# Mutating a nanobody against Enterococcus faecium DNA topoisomerase III

The starting design is a nanobody (VHH) modelled against strands and loops of DNA topoisomerase III from Enterococcus faecium. All structures here are computed, and the binding outcomes are predictions drawn from them.

Target sequence: MKAASEKQEAARHLGICPKCQEQEVLLYQKVAACTSEACDFKLWTTIAKKKLTATQLKEIIQNSRTSQPVKGLKGQKGSFEATIVLKEDFTTGFEFSEKKKTNFKKRTRRTTK

Starting design: QVQLVESGGGLVQSGDSLRLSCTASGRILRFYELGWYRQAPGKRRELVADIADEHNINYADSVKGRFTISRDNTKDTVYLQMNSLKPEDTAVYYCNAEEVRTGERYWGKGTQVTVSS

A model of the two together, with the target as the first chain:
């Protein structure tokens, strides 16, 4: 009980806030938010209908991007995948990889800017 | 403590538009998801729309394309623009604020919307 509670509490700590660079970001039910009363940094735990894992949230907090594209995001035209990035204004954005060439395709298409 | 006051309800004809407003008391709603729910006689209270920010908006299927939720944090106000109203939209509409770190919810007293055919 106590060891599991301490492990769960440690998992709630996502790293140093990228905005204020002084306080930690804690994981709550719907949001990861800076603990500083003076900082308004937050990151929603669900993006494009996809609930992000604590690991993915840590990656965004610590490295400003997920390490791999996130699958199962829902857009107006159906499901898509993208790297989730933290923009300069500390809101979230999507980064799409260029499609790799295949033996049957002669053109690479980019899906985002 | 958050208090919510709705306005803008009334009696209208089918096809009309209404705009509901809900103003929150208190200084800051930055950690609140805001929303509109409705309850028709004999039915459960159901979500109409909620908004965390411009990237996190949800609508009930029955109102998509007709209703638009928005928020103005400088006025601590959430709006529901209701276009192409139908008799099936008749209900008491409730404003809701949820503190997203704790899950605590606050409700307004509701405003009646009645759509006659």
């Amino acid at each position: 009980m106590k060891a599991a509670s301490e492990k769960q509490e440690a998992a709630r700590h996502l790293g140093i806030c990228p905005k204020c660079q002084e306080q930690e970001v804690l994981l709550y039910q719907k949001v990861a938010a800076c603990t500083s009363e003076a900082c308004d940094f937050k990151l929603w735990t669900t993006i494009a209908k996809k609930k992000l894992t604590a690991t993915q949230l840590k990656e965004i907090i610590q490295n400003s991007r997920t390490s791999q594209p996130v699958k199962g995001l829902k857009g107006q035209k159906g499901s898509f995948e993208a790297t989730i990035v933290l923009k300069e204004d500390f809101t979230t954005g999507f980064e799409f990889s260029e499609k790799k060439k295949t033996n049957f395709k002669k053109r690479t298409r980019r899906t985002t800017k | 403590q958050v208090q919510l006051v709705e306005s803008g309800g009334g009696l209208v004809q089918s096809g009309d538009s209404l705009r509901l407003s809900c103003t929150a008391s208190g200084r800051i709603l930055r950690f609140y998801e805001l929303g509109w729910y409705r309850q028709a006689p004999g039915k459960r209270r159901e979500l109409v729309a909620d908004i965390a920010d411009e990237h996190n908006i949800n609508y009930a299927d029955s109102v998509k394309g007709r209703f638009t939720i928005s928020r103005d944090n400088t006025k601590d106000t959430v709006y529901l623009q209701m276009n192409s109203l139908k008799p099936e939209d008749t209900a008491v509409y409730y404003c809701n604020a949820e503190e997203v770190r704790t899950g605590e919810r606050y409700w307004g007293k509701g405003t009646q919307v009645t759509v006659s055919s």

Numbering runs sequentially along each chain, and residues belong to the nanobody unless assigned to the target.

In CDR1, Arg30 rests on target Asp40, Phe31 lies against target Ala33 and Lys42, and Glu33 forms a salt bridge with target Lys30. In CDR2, Ala52 and Asp53 meet target Trp44, while Asn58 hydrogen-bonds to target Lys49. In CDR3, Glu98 also pairs with target Lys30, Val100 touches target Lys30, Val31 and Trp44, and Arg101 leans on target Tyr28.

Each design is made from and compared with the baseline, the best design so far.

## 1. Positions 31 and 56

Q: What comes of methionine in place of Phe31, with valine in place of Asn56?

A: The pair comes out ahead in the prediction and becomes the baseline. Met31 keeps contact with target Lys42 and trades target Ala33 for Asp40. Val56 sets a nonpolar side chain against target Trp44, which asparagine only grazed. The nanobody shifts, and Asn58 loses its hydrogen bond. Neither mutation can be credited alone.

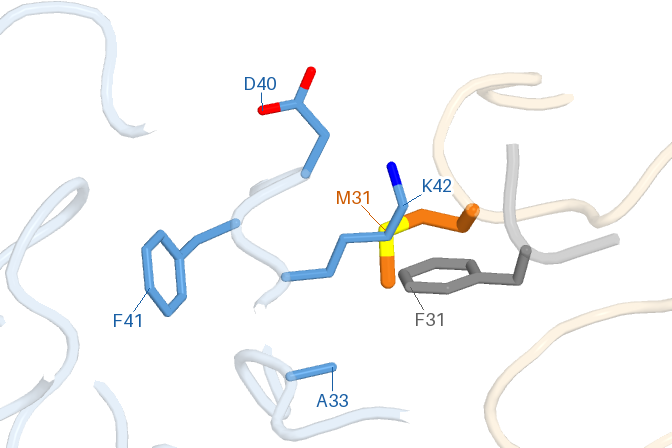
Methionine (orange) in place of Phe31 (gray), with target Ala33, Asp40, Phe41 and Lys42 in blue. In every panel, a dashed line is a polar contact in that particular model; the text follows the consensus of the predictions, so the two can differ.

## 2. Position 31

Q: How does asparagine in place of Met31 fare?

A: It is a large predicted loss, so Met31 stays. The model finds no reliable placement for the nanobody. Short, polar asparagine probably cannot reproduce methionine's packing along target Asp40 and Lys42.

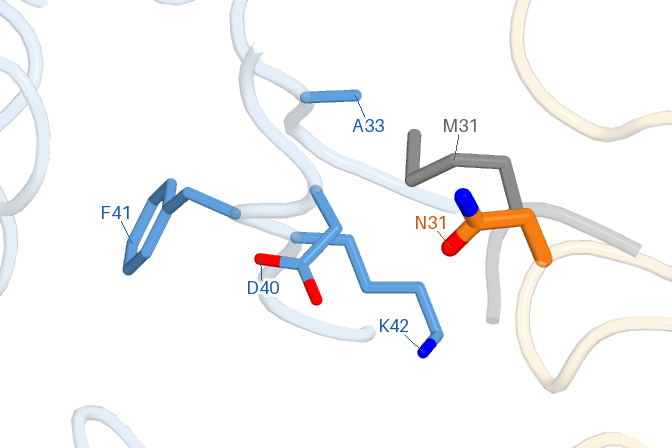
Asparagine in place of Met31, near target Asp40 and Lys42.

## 3. Positions 33 and 100

Q: What about glutamine in place of Glu33, plus isoleucine in place of Val100?

A: This design is expected to be a weaker binder and is dropped. Neutral Gln33 gives up the salt bridge to target Lys30. Ile100 retains target Val31 and Trp44 and reaches target Lys42 as the nanobody moves. The missing charge is a plausible cause, though it is not tested alone.

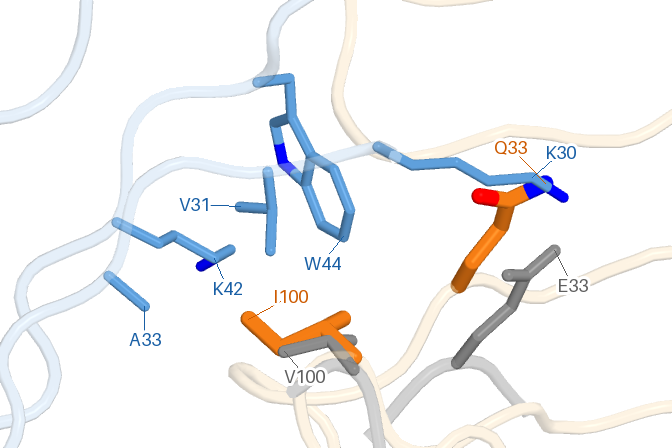
Glutamine in place of Glu33 and isoleucine in place of Val100, with target Lys30, Val31 and Trp44.

## 4. Position 28

Q: What does phenylalanine in place of Ile28 do?

A: It is predicted to be advantageous and is carried forward. Isoleucine only skims target Glu37, Ala38 and Asp40, whereas phenylalanine settles against them. The larger ring seems to close a gap beside this loop.

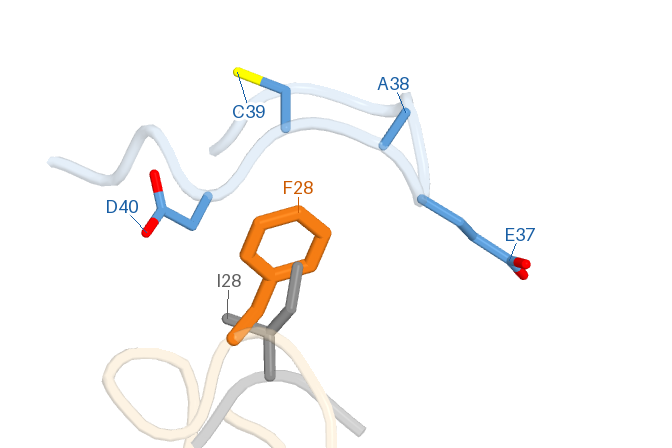
Phenylalanine in place of Ile28, beside target Glu37, Ala38 and Asp40.

## 5. Position 31

Q: With Phe28 present, what follows from phenylalanine in place of Met31?

A: The design comes out far behind in the prediction and is discarded. Methionine's fit against target Asp40 and Lys42 gives way to an uncertain complex. The starting design accommodated Phe31, so the ring's effect may depend on its surroundings.

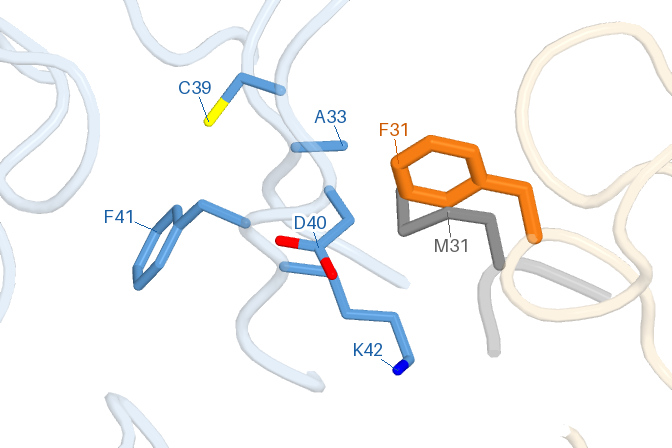
Phenylalanine in place of Met31, with target Ala33, Asp40 and Lys42.

## 6. Positions 30 and 33

Q: How do tryptophan in place of Arg30 and tyrosine in place of Glu33 fare together?

A: They are predicted to be very damaging, and neither is kept. No dependable pose emerges. The aromatic rings replace arginine's grip on target Asp40 and glutamate's charge pairing with target Lys30, and either loss could matter.

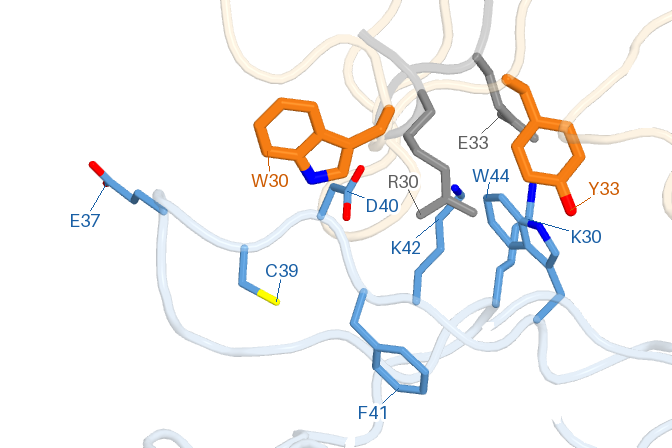
Tryptophan in place of Arg30 and tyrosine in place of Glu33, with target Lys30, Asp40 and Lys42.

## 7. Position 55

Q: What happens with tyrosine in place of His55?

A: The nanobody is predicted to bind more tightly, and Tyr55 joins the baseline. Histidine has no lasting contact, while tyrosine lies against target Trp44. Its longer aromatic side chain probably reaches the indole more easily.

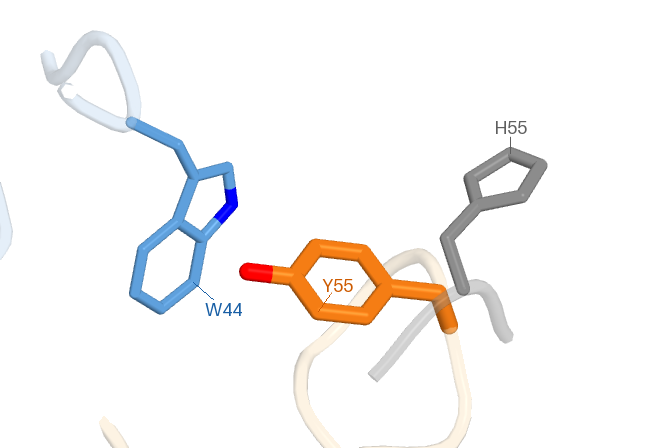
Tyrosine in place of His55, beside target Trp44.

## 8. Position 57

Q: Does leucine in place of Ile57 matter?

A: Yes, it brings a predicted loss, so Ile57 remains. Neither residue touches the target consistently, but Tyr55 loses its contact with target Trp44. Different branching may alter how CDR2 is held.

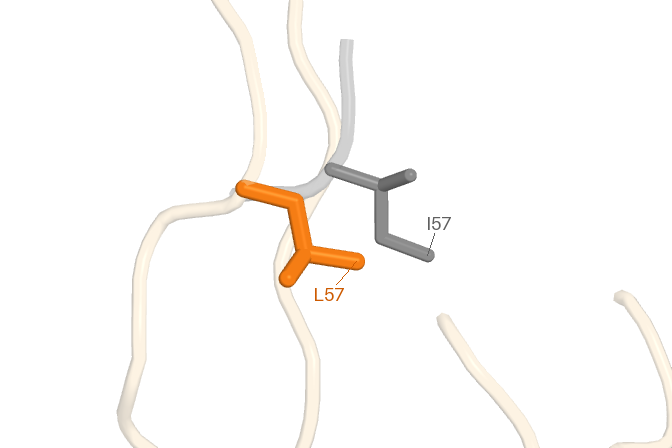
Leucine in place of Ile57, with no target residue close enough to show.

## 9. Position 102

Q: What is the effect of tyrosine in place of Thr102?

A: It is predicted to be tolerated, with about the same result, and the baseline keeps Thr102. Unlike threonine, tyrosine touches and hydrogen-bonds to target Tyr28. The contacts do not explain why no gain follows.

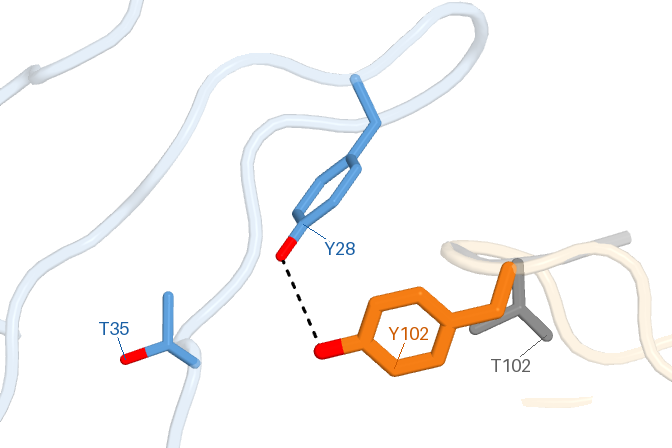
Tyrosine in place of Thr102, near target Tyr28 and Thr35.

## 10. Position 31

Q: Now that the baseline carries Tyr55, how does phenylalanine in place of Met31 fare?

A: The design is expected to be a much weaker binder, and Met31 is retained. The ring meets target Ala33 and Lys42, leaving target Asp40, and the nanobody repositions. Val56, Glu98 and Val100 gain contacts, but Phe28 leaves target Ala38 and Asp40, and Arg30 loses its bond to the target's Asp40 backbone. That CDR1 anchorage appears to outweigh the additions.

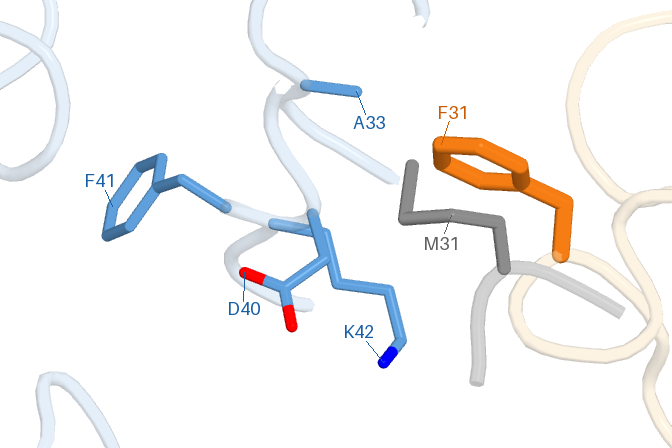
Phenylalanine in place of Met31, among target Ala33, Asp40, Phe41 and Lys42.

## 11. Position 30

Q: What about serine in place of Arg30?

A: It comes out behind in the prediction and is set aside. Ser30 keeps a hydrogen bond from its backbone to target Lys42 but seems too short to hold target Asp40. Asp53 also loses its links to target Lys42 and Trp44, and Tyr55 leaves that tryptophan. Removing a positive charge near target Lys42 apparently does not compensate.

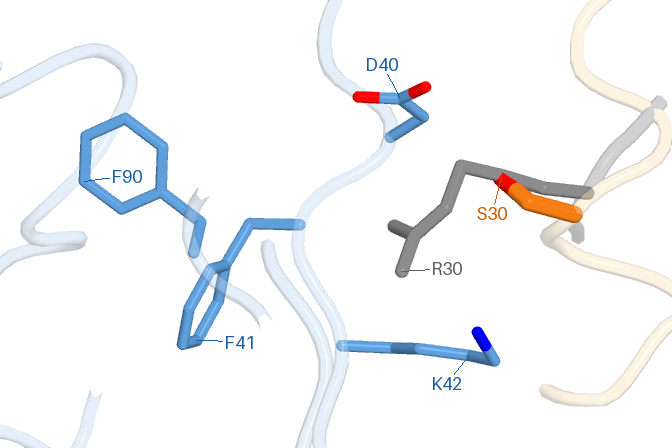
Serine in place of Arg30, with target Asp40, Lys42 and Phe90.

## 12. Position 101

Q: How does the design respond to tryptophan in place of Arg101?

A: The predicted loss is large, and the baseline stands. Arginine lies along target Tyr28 and Ala33 and hydrogen-bonds to the target's Cys34 backbone. With tryptophan the nanobody cannot be placed confidently, perhaps because a rigid ring cannot follow the same path.

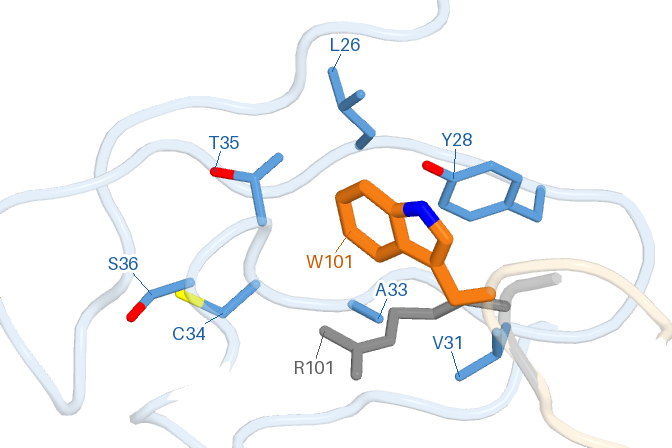
Tryptophan in place of Arg101, near target Tyr28, Ala33 and Cys34.

## 13. Position 27

Q: What does aspartate in place of Arg27 bring?

A: The design is predicted to bind more weakly and is not kept. Arginine brushes target Glu37, whereas aspartate makes no stable contact and may be repelled. Arg30 gains a bond to the target's Lys42 backbone, but Asp53 loses its salt bridge to that lysine, and Tyr55 parts from target Trp44.

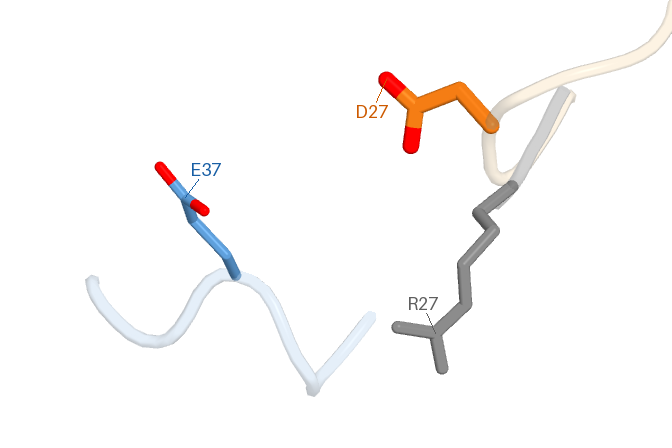
Aspartate in place of Arg27, near target Glu37.

## 14. Position 101

Q: What results from leucine in place of Arg101?

A: It is predicted to be severely damaging, so Arg101 stays. No convincing complex forms in the model. Leucine's side chain cannot hydrogen-bond to the target's Cys34 backbone. Together with the tryptophan result, this suggests that the site needs arginine's reach and polar tip.

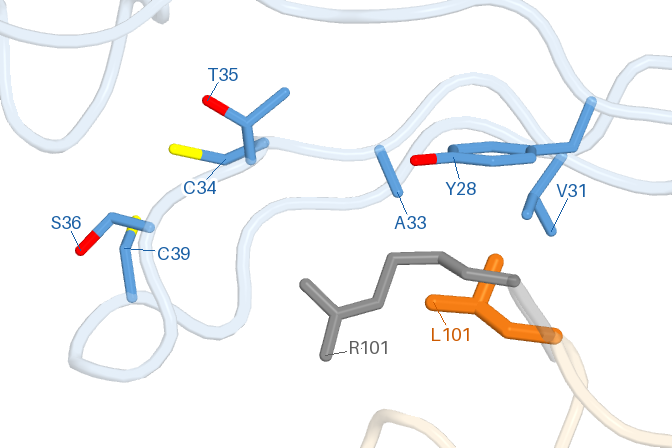
Leucine in place of Arg101, with target Tyr28, Ala33 and Cys34.

## 15. Positions 33 and 52

Q: What of methionine in place of Glu33, combined with valine in place of Ala52?

A: The pair comes out behind in the prediction and is dropped. Met33 hardly reaches target Lys30, giving up the salt bridge and glutamate's contact with target Trp44. Val52 touches that tryptophan as alanine does. Lost charge, added bulk or both could be responsible.

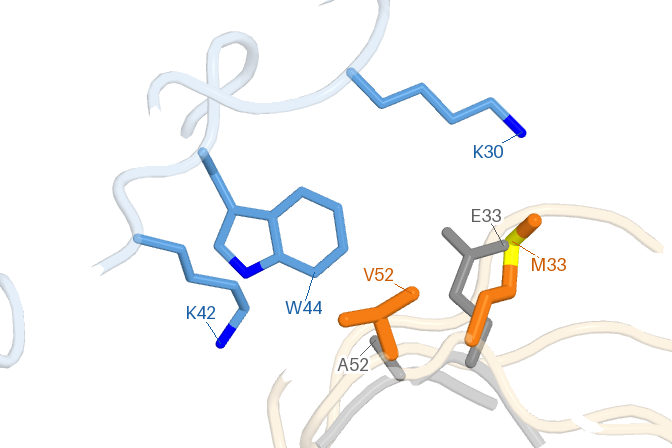
Methionine in place of Glu33 and valine in place of Ala52, with target Lys30, Lys42 and Trp44.

## 16. Position 27

Q: How does tyrosine in place of Arg27 compare?

A: A weaker binder is expected, and Arg27 remains. The glancing contact with target Glu37 disappears, as does Tyr55's contact with target Trp44. Since neutral and acidic replacements both fall behind, attraction to the target's acidic loop may be what arginine contributes.

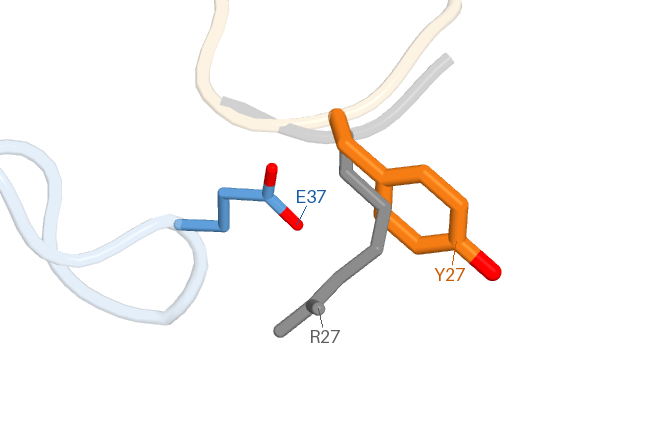
Tyrosine in place of Arg27, near target Glu37.

## 17. Positions 30 and 100

Q: What happens with lysine in place of Arg30 and threonine in place of Val100?

A: A large predicted loss follows, and both are rejected. The pose is too uncertain to interpret. Lysine keeps the charge but lacks arginine's broad hydrogen-bonding group near target Asp40, while threonine puts a hydroxyl where valine meets target Val31 and Trp44. Their effects cannot be separated.

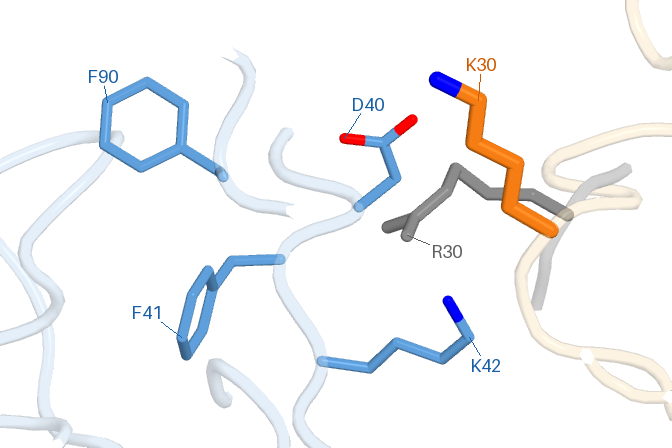
Lysine in place of Arg30, with target Asp40, Lys42 and Phe90.

## 18. Position 52

Q: What does glycine in place of Ala52 do?

A: It gives a predicted gain and is kept. Gly52 only grazes target Trp44, where alanine sat against it. Tyr55 moves from that tryptophan to target Ala48, packing there and forming a hydrogen bond between backbones, and Met31 gains target Phe41. Removing the methyl group may give CDR2 the room or flexibility to settle differently.

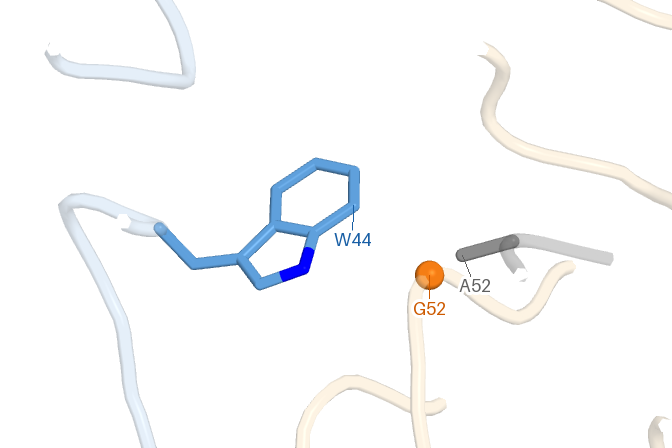
Glycine in place of Ala52, beside target Trp44.

## The resulting nanobody

Design 18 is the best overall, carrying Phe28, Met31, Gly52, Tyr55 and Val56. It comes out far ahead of the start in the prediction, with a confidently modelled interface.

Final sequence: QVQLVESGGGLVQSGDSLRLSCTASGRFLRMYELGWYRQAPGKRRELVADIGDEYVINYADSVKGRFTISRDNTKDTVYLQMNSLKPEDTAVYYCNAEEVRTGERYWGKGTQVTVSS

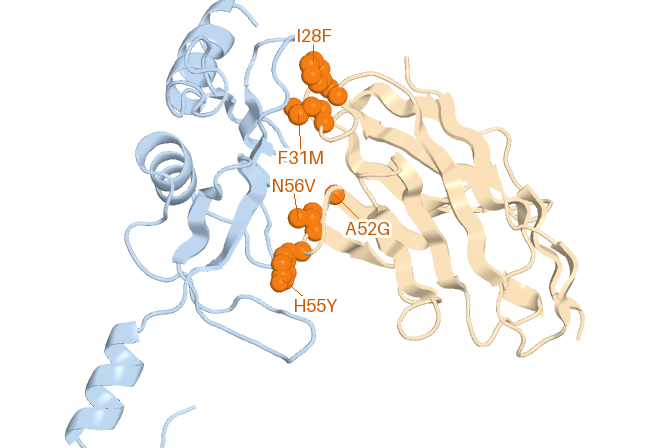
The final complex, with the target pale blue, the nanobody pale orange and side chains that differ from the start as orange spheres.

## What this target wants

In CDR1, the predictions favor a ring at 28, arginine at 30 and flexible methionine at 31, all gathered around target Asp40. They also favor keeping Glu33, which joins Glu98 in pairing with target Lys30, although Glu33 is only changed alongside other residues.

Around target Trp44, the preferred design has valines at 56 and 100, a hydrogen bond from Asp53 and glycine at 52, with Tyr55 reaching target Ala48 and Phe94. Arginine is favored at 101, where it combines packing with bonds to the target's Cys34 and Ser36 backbone.

The predictions argue against phenylalanine or asparagine at 31, a short side chain at 30 and hydrophobic replacements at 101. They also favor preserving Arg27 and Ile57, which seem to matter despite little direct contact.